# Antibody Fv mutations against an Anaerococcus HeH/LEM domain-containing protein

The target was a HeH/LEM domain-containing protein from unclassified Anaerococcus.

Target sequence, possibly a single domain: MLVKTNRKFYDVLEDAYRNVGDEFEVTKERYIDLNNKVSGFVSAVEAKEVEANDPLDNLTVNELKDLLDADGIEYDSKAKKEDLKALLNK

Starting Fv, numbered sequentially along each chain: VH: QVQLQQSGAELVKPGASVKLSCTPSGFDYTSSYIQWVKQRPEQGLEWIGRIYPKIGFDKYDPKFQGKATITADTSSNTAYLQLSSLTSEDTAVYYCASMSIRKYSKGKVSYWGQGTTVTVSS VL: DIEMTQSPSSLGVSVGEKVTMSCKSSQNKKKKKKKKKKVAWYQQKPGQSPKLLIYWAHTRASGVPDRFTGTGSGTDFTLTISSVKAEDLAVYYCQQRYLYFYTFGAGTKLELK

This is the structural model for those sequences.
Amino acid sequence: MLVKTNRKFYDVLEDAYRNVGDEFEVTKERYIDLNNKVSGFVSAVEAKEVEANDPLDNLTVNELKDLLDADGIEYDSKAKKEDLKALLNK
Amino acid sequence: QVQLQQSGAELVKPGASVKLSCTPSGFDYTSSYIQWVKQRPEQGLEWIGRIYPKIGFDKYDPKFQGKATITADTSSNTAYLQLSSLTSEDTAVYYCASMSIRKYSKGKVSYWGQGTTVTVSS
Amino acid sequence: DIEMTQSPSSLGVSVGEKVTMSCKSSQNKKKKKKKKKKVAWYQQKPGQSPKLLIYWAHTRASGVPDRFTGTGSGTDFTLTISSVKAEDLAVYYCQQRYLYFYTFGAGTKLELK
């Protein structure tokens, strides 16, 4: 679940500093645990209904390249996943 | 034996919807696009759209957006074409066809179903 | 919308003749970055489903006789049958991809004389 911190803290589990307003993912169990330790420590971000995710997120870079090749779309061999997805969604 | 088996002929009224099915056998469904093609009587082929069934990734010709919906159910190994708000212009034979995503060493493979006739009559 | 123009619309031939038919797409300036030729040719015999003959402009599909040859570049593509057989009576369709969807030509009907 996505949460927003209401306090600056060091996130030992993810080895990261969190500033007020930072959003990060936690398990439901961790959300409960954080707020049990300090009341109001993190707030649940009301998730927008997750509409069908971009189905291309479920593919590897190589699978995306296979689809681009099948569609005859040129791409940079060093392209990142997001660039490959953008070409297929265009 | 490789084939695409399509559902039977449909006689429907204007304004209704219809859902056609396409079931591959004898090949890897997950390695292909499944396309849908319309052919009106005595006319040429019109590409409607295609889906990559593994992830439900669909694309349409703009002329068919809002008219056609392509889906796939990998558990039943079946692709579907739904046509909405039917008119006499939708009277046609509808084909499904596979197109392999990966190159095979012996060339690209594409299989076609037998077609499903949809007749829209008042 | 992209247009695919096939010519001629019909063609009468004798067995053994060489046949050439053409497929031309409308030009699009943005397509200069896409060099791969994504033209396919299909054969549809009377009362039958279409069958893939040629993909990527010039590569024969599995099981297609070598008398069928695809050529072309840019927006102009050609299907050639080097020596027509009676079994080649059909309508031939080209298909070209544009803006991530596929467009068929109107077809060329091959008839024996």

All structures and binding effects described here came from computation, not from experiment.

## 1. VH Phe57 and Lys59

The first candidate changed VH phenylalanine 57 to aspartate and lysine 59 to glycine. In CDR-H2, Phe57 had rested against target Leu56 and Leu88, and Lys59 had hydrogen-bonded to the target Asn89 backbone. Predicted binding was reduced, and the complex could not be modelled reliably. A charge beside two leucines was probably unfavorable, although the lost hydrogen bond may also have mattered.

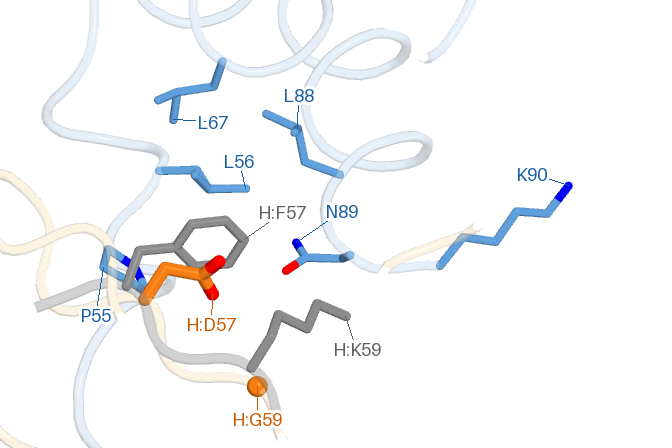
VH Phe57Asp and Lys59Gly, overlaid on the parent's pose near target Leu56, Leu88 and Asn89, with old side chains gray, new ones orange and target residues blue. In every panel, a dashed line is a polar contact in that particular model; a bond that most other predictions lack is treated as absent in the text.

## 2. VL Lys38

VL lysine 38, which grazed target Asp69 and Gly72 from CDR-L1, was mutated to phenylalanine. Predicted binding was essentially unchanged. The ring lay against Gly72, which presumably offered little surface to bury.

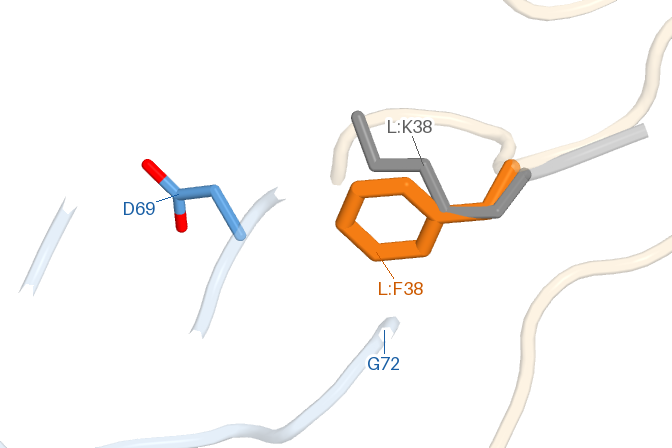
VL Lys38Phe near target Asp69 and Gly72, with the parent overlaid on the new pose.

## 3. VH Tyr33 and Phe57

This candidate combined VH tyrosine 33 to lysine with phenylalanine 57 to arginine. Tyr33, in CDR-H1, had contacted target Leu67, Ala70 and Asp71 and hydrogen-bonded to the last, while Phe57 had covered target Leu56 and Leu88. The pair reduced predicted binding and left the pose uncertain. Despite the acidic residues nearby, flexible cations were probably poor substitutes for rings lying on leucines.

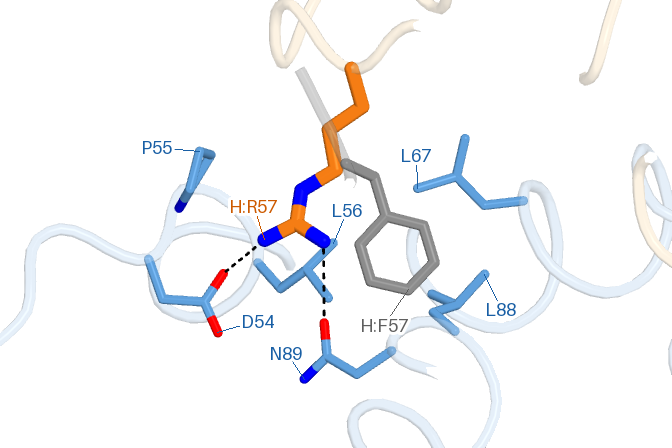
VH Phe57Arg near target Pro55, Leu56 and Leu88.

## 4. VL Lys34

In CDR-L1, VL lysine 34 to tyrosine replaced a residue that just reached target Glu74. No appreciable change in predicted binding followed. Tyr34 found no lasting contact, suggesting a peripheral side chain, although VL Tyr100 gained a hydrogen bond to the target Lys90 backbone.

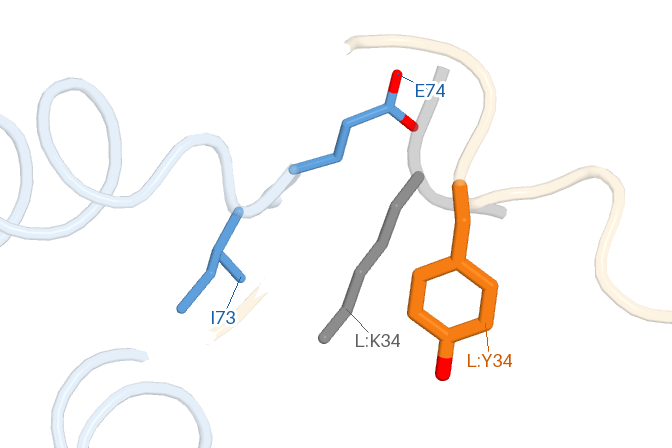
VL Lys34Tyr near target Ile73 and Glu74.

## 5. VL Tyr100

VL tyrosine 100 was mutated to isoleucine. This CDR-L3 residue had lain against target Ile73, Leu87 and Lys90, hydrogen-bonding to the Leu87 backbone. Predicted binding stayed about level. Ile100 packed against target Asp71 and Ile73 and formed a backbone-to-backbone hydrogen bond with Asp71, which may have offset the losses.

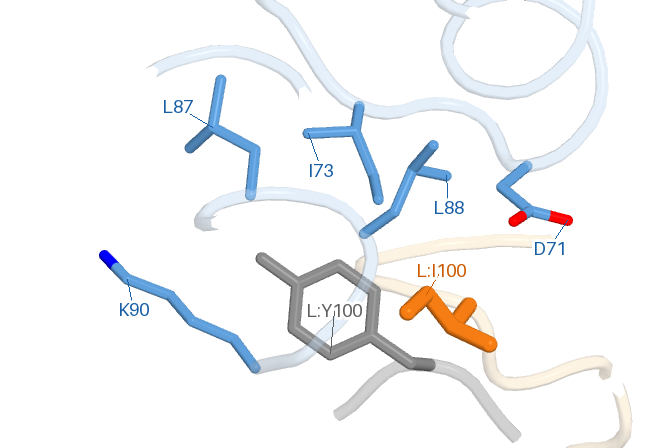
VL Tyr100Ile among target Asp71, Ile73, Leu87 and Lys90.

## 6. VH Ile55 and VL Tyr102

VH isoleucine 55 to tyrosine accompanied VL tyrosine 102 to phenylalanine. Ile55, in CDR-H2, had nestled against target Pro55, Leu56 and Leu59, and Tyr102, in CDR-L3, had hydrogen-bonded to target Asp71. Predicted binding was reduced, with no dependable pose. Crowding by the larger Tyr55 or removal of the Tyr102 hydroxyl could have been responsible.

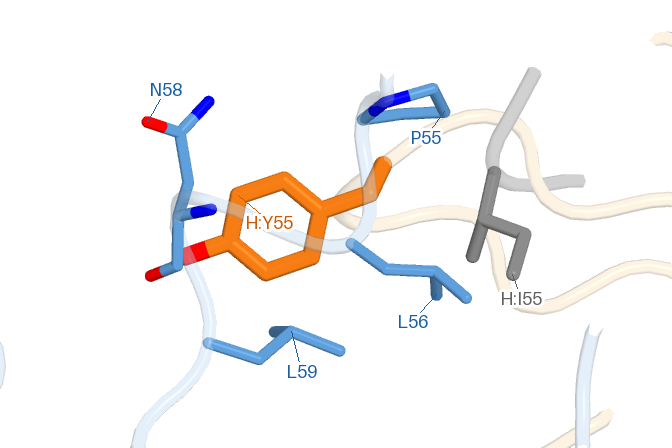
VH Ile55Tyr beside target Pro55, Leu56, Asn58 and Leu59.

## 7. VH Met99 and VL Leu99

The mutations were VH methionine 99 to glutamate, in CDR-H3, and VL leucine 99 to glycine, in CDR-L3. Neither original residue had consistently touched the target. Predicted binding improved, and this candidate became the parent.

Glu99 remained out of steady contact, and Gly99 only brushed target Asp71 and Ile73. However, VL Arg97 gained a salt bridge to Asp71, while VL Tyr102 lost its hydrogen bond there. The benefit was probably indirect, perhaps through rearrangement of CDR-L3, and could not be assigned to either mutation.

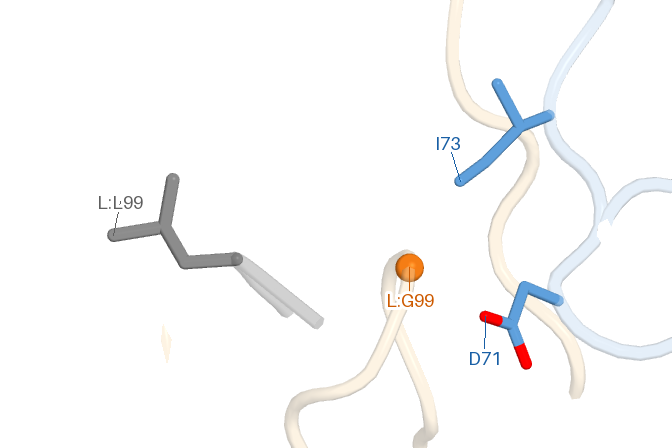
VL Leu99Gly near target Asp71 and Ile73, with the previous parent overlaid on the new pose.

## 8. VH Tyr52

VH tyrosine 52, whose ring lay on target Leu59 and Leu67 from CDR-H2, was mutated to asparagine. This single mutation sharply reduced predicted binding, and no reliable pose emerged. A short polar amide probably could not cover the leucines as the broad ring had.

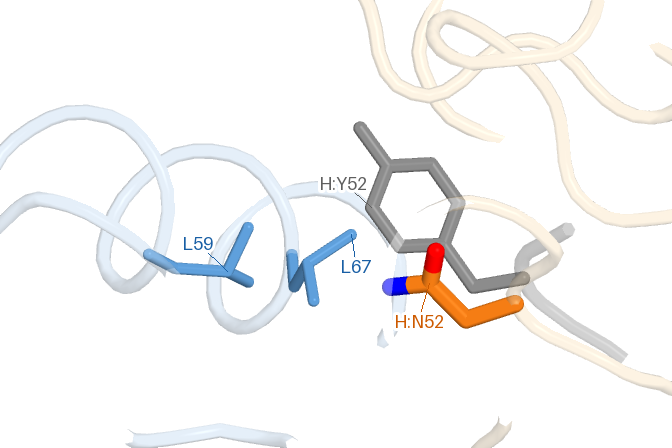
VH Tyr52Asn overlaid on the parent's pose beside target Leu59 and Leu67.

## 9. VH Ile55 and VL Tyr100

VH isoleucine 55 to leucine was paired with VL tyrosine 100 to isoleucine. Ile55 had contacted target Pro55, Leu56 and Leu59, whereas Tyr100 in this parent only skimmed target Asp71 and Lys90. Predicted binding was greatly reduced and the pose was unresolved. Ile100 had been tolerated earlier, which pointed toward the loss of β-branching at VH 55, but that test had used a different parent.

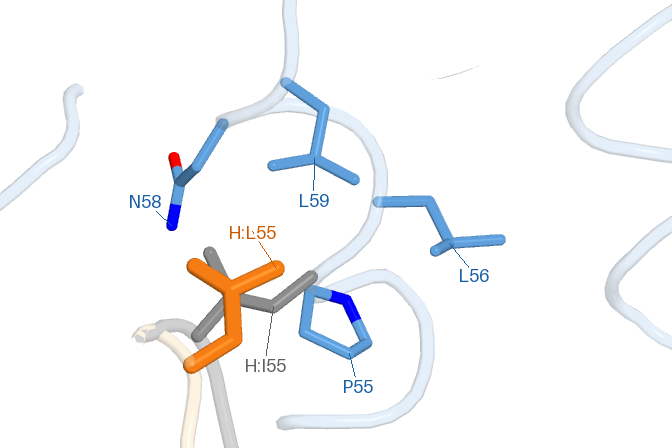
VH Ile55Leu beside target Pro55, Leu56 and Leu59.

## 10. VH Arg50

VH arginine 50 to lysine altered a CDR-H2 residue that formed a salt bridge with target Asp71. The result was reduced predicted binding. Lys50 kept the bridge, and VH Ile101 gained packing against target Asp66, so the contacts did not explain the decline. Arginine's longer reach and planar guanidinium may have engaged the carboxylate better.

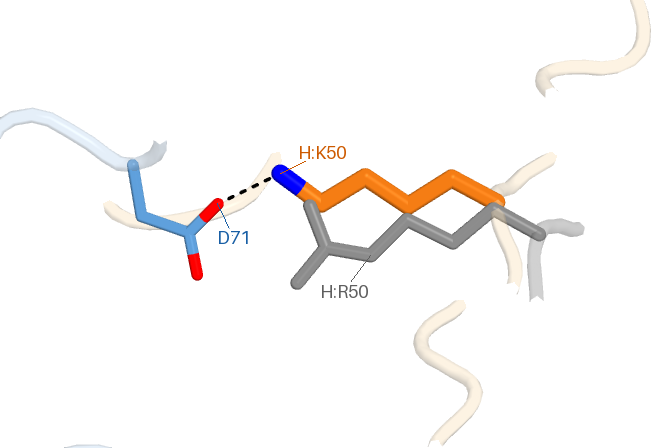
VH Arg50Lys beside target Asp71.

## 11. VH Phe57 and Lys59

Here VH phenylalanine 57 to serine was combined with lysine 59 to histidine. Phe57 had covered target Leu56 and Leu88, while Lys59 now only fringed target Leu88, Asn89 and Lys90. Predicted binding was markedly reduced, without a trustworthy pose. Loss of the ring seemed the likelier cause, since serine offered little nonpolar surface.

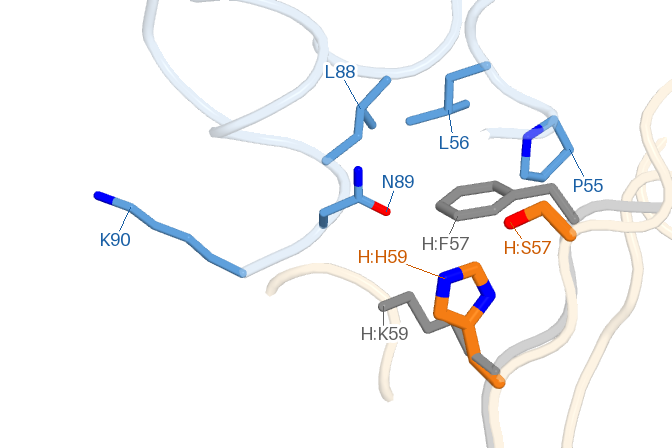
VH Phe57Ser and Lys59His overlaid on the parent's pose near target Leu56, Leu88 and Asn89.

## 12. VH Phe57

VH phenylalanine 57 to glutamine was examined alone, replacing the ring that met target Leu56 and Leu88. Predicted binding was reduced. Gln57 made only glancing contact with those leucines and target Asn89, and VH Tyr33 stopped packing against target Asp71. New packing of VH Ile101 on target Asp66 and VL Lys36 on target Gly72 apparently did not compensate. Like the other polar replacements, this suggested that position 57 needed a large hydrophobic face.

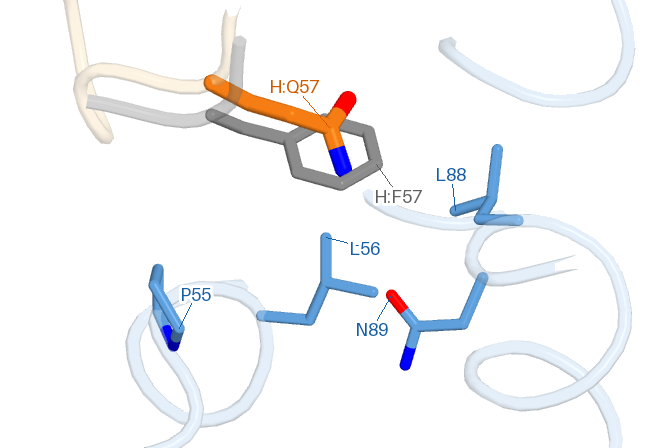
VH Phe57Gln near target Leu56, Leu88 and Asn89.

## 13. VH Arg50 and VL Lys35

This candidate carried VH arginine 50 to asparagine and VL lysine 35 to tyrosine. Arg50 had paired with target Asp71, and Lys35, in CDR-L1, had lightly touched target Gly72, Ile73 and Lys90. A large reduction in predicted binding followed, and the Fv could not be placed with confidence. Short, neutral asparagine could not form the salt bridge, a plausible cause, although Tyr35 was not tested separately.

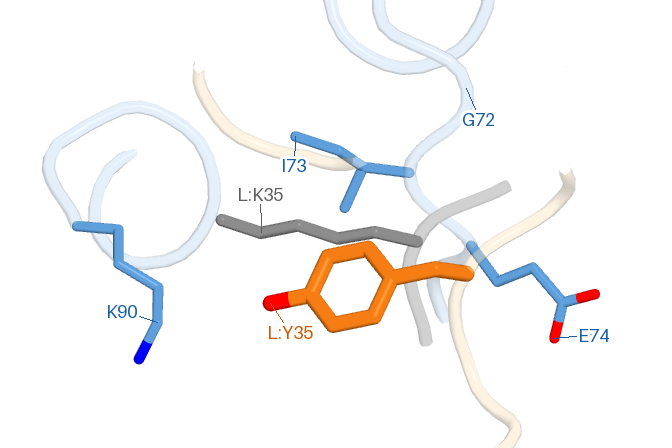
VL Lys35Tyr near target Gly72, Ile73, Glu74 and Lys90.

## 14. VL Arg97

VL arginine 97 was mutated to lysine. From CDR-L3, it had packed against target Asp71, formed a salt bridge with it and hydrogen-bonded to the target Ala70 backbone. Predicted binding was improved, making this the new parent.

Lys97 retained all these interactions. In addition, VH Lys106 gained packing against target Asp69 and Ala70 and a salt bridge to Asp69. The slimmer lysine may have let neighboring loops settle closer.

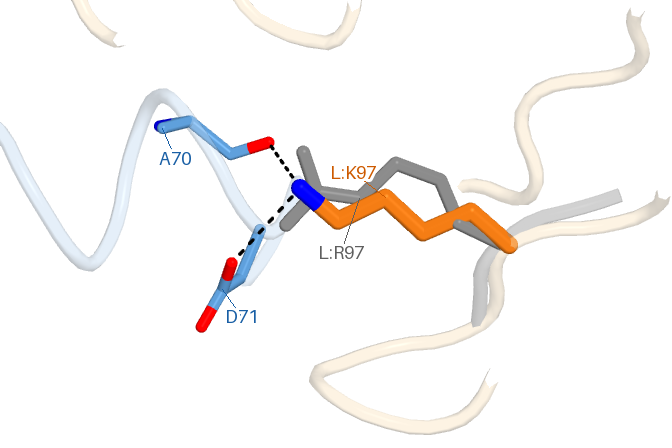
VL Arg97Lys beside target Ala70 and Asp71.

## 15. VH Ile55 and Ser105

VH isoleucine 55 to valine was introduced with VH serine 105 to proline. Ile55 had sat against target Pro55, Leu56 and Leu59, while Ser105, in CDR-H3, had no persistent target contact. Together they improved predicted binding, and both were carried forward.

Val55 packed against target Pro55, Asn58 and Leu59, and VH Ile101 gained contact with target Asp66. Pro105 stayed off the target. Valine preserved the β-branching that tyrosine and leucine lacked, and proline may have stiffened its loop, but their contributions were not separated.

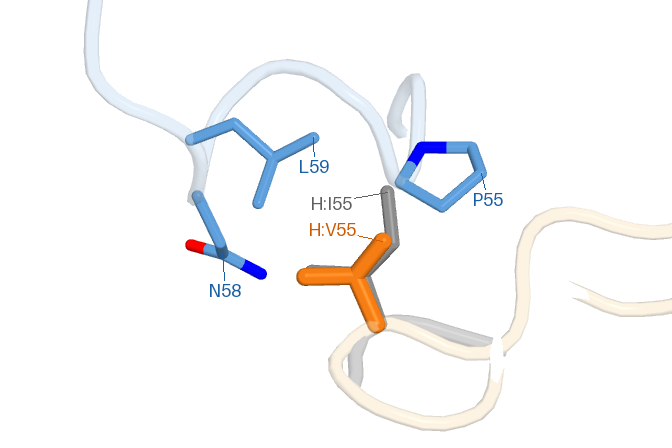
VH Ile55Val beside target Pro55, Asn58 and Leu59, with the previous parent overlaid on the new pose.

## 16. VL Lys30 and Lys38

In CDR-L1, VL lysine 30 to threonine was combined with lysine 38 to phenylalanine. Lys30 had no regular target contact, whereas Lys38 now hydrogen-bonded to the backbone of target Asp69 and Ala70. Predicted binding was practically unchanged, and the parent was retained. Thr30 made no steady contact, and Phe38 again lay on target Gly72, perhaps offsetting the lost hydrogen bonds. VH Glu99 also came close to the like-charged target Asp71.

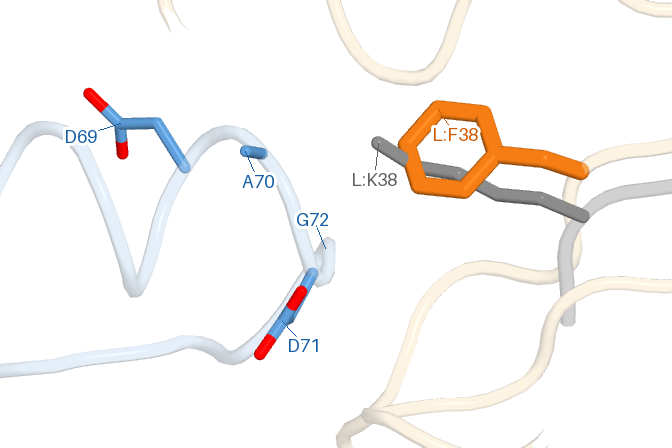
VL Lys38Phe near target Asp69, Ala70, Asp71 and Gly72.

## Final design and target preferences

Candidate 15 was the best overall, carrying VH Val55, Glu99 and Pro105 and VL Lys97 and Gly99. Its predicted binding was greatly improved over the start, with moderate confidence in the modelled interface.

Final sequence: VH: QVQLQQSGAELVKPGASVKLSCTPSGFDYTSSYIQWVKQRPEQGLEWIGRIYPKVGFDKYDPKFQGKATITADTSSNTAYLQLSSLTSEDTAVYYCASESIRKYPKGKVSYWGQGTTVTVSS VL: DIEMTQSPSSLGVSVGEKVTMSCKSSQNKKKKKKKKKKVAWYQQKPGQSPKLLIYWAHTRASGVPDRFTGTGSGTDFTLTISSVKAEDLAVYYCQQKYGYFYTFGAGTKLELK

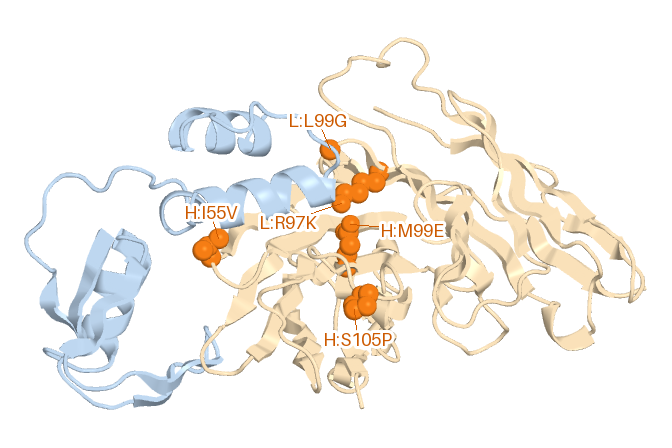
The final complex, with the target pale blue, the Fv pale orange and side chains differing from the start as orange spheres.

The predictions favored hydrophobic cover for target Pro55, Leu56, Leu59, Leu67 and Leu88, supplied by aromatic rings at VH 52 and 57 and probably a compact β-branched residue at VH 55. Target Asp71 was the polar center, engaged by VH Tyr33, VH Arg50 and VL Lys97. Charge alone did not settle the choice there, since arginine was preferred at VH 50 and lysine at VL 97.

Other modelled contacts, not tested individually, included VH Lys54 pairing with target Glu63 and VH Ile101 lying on target Asp66, Leu67 and Ala70. CDR-L1 bound largely to the target backbone between Asp69 and Glu74, and aromatics at VL 34 or 38 brought no predicted gain. The predictions argued most clearly against polar replacements at VH 52 or 57 and against giving up VH Arg50.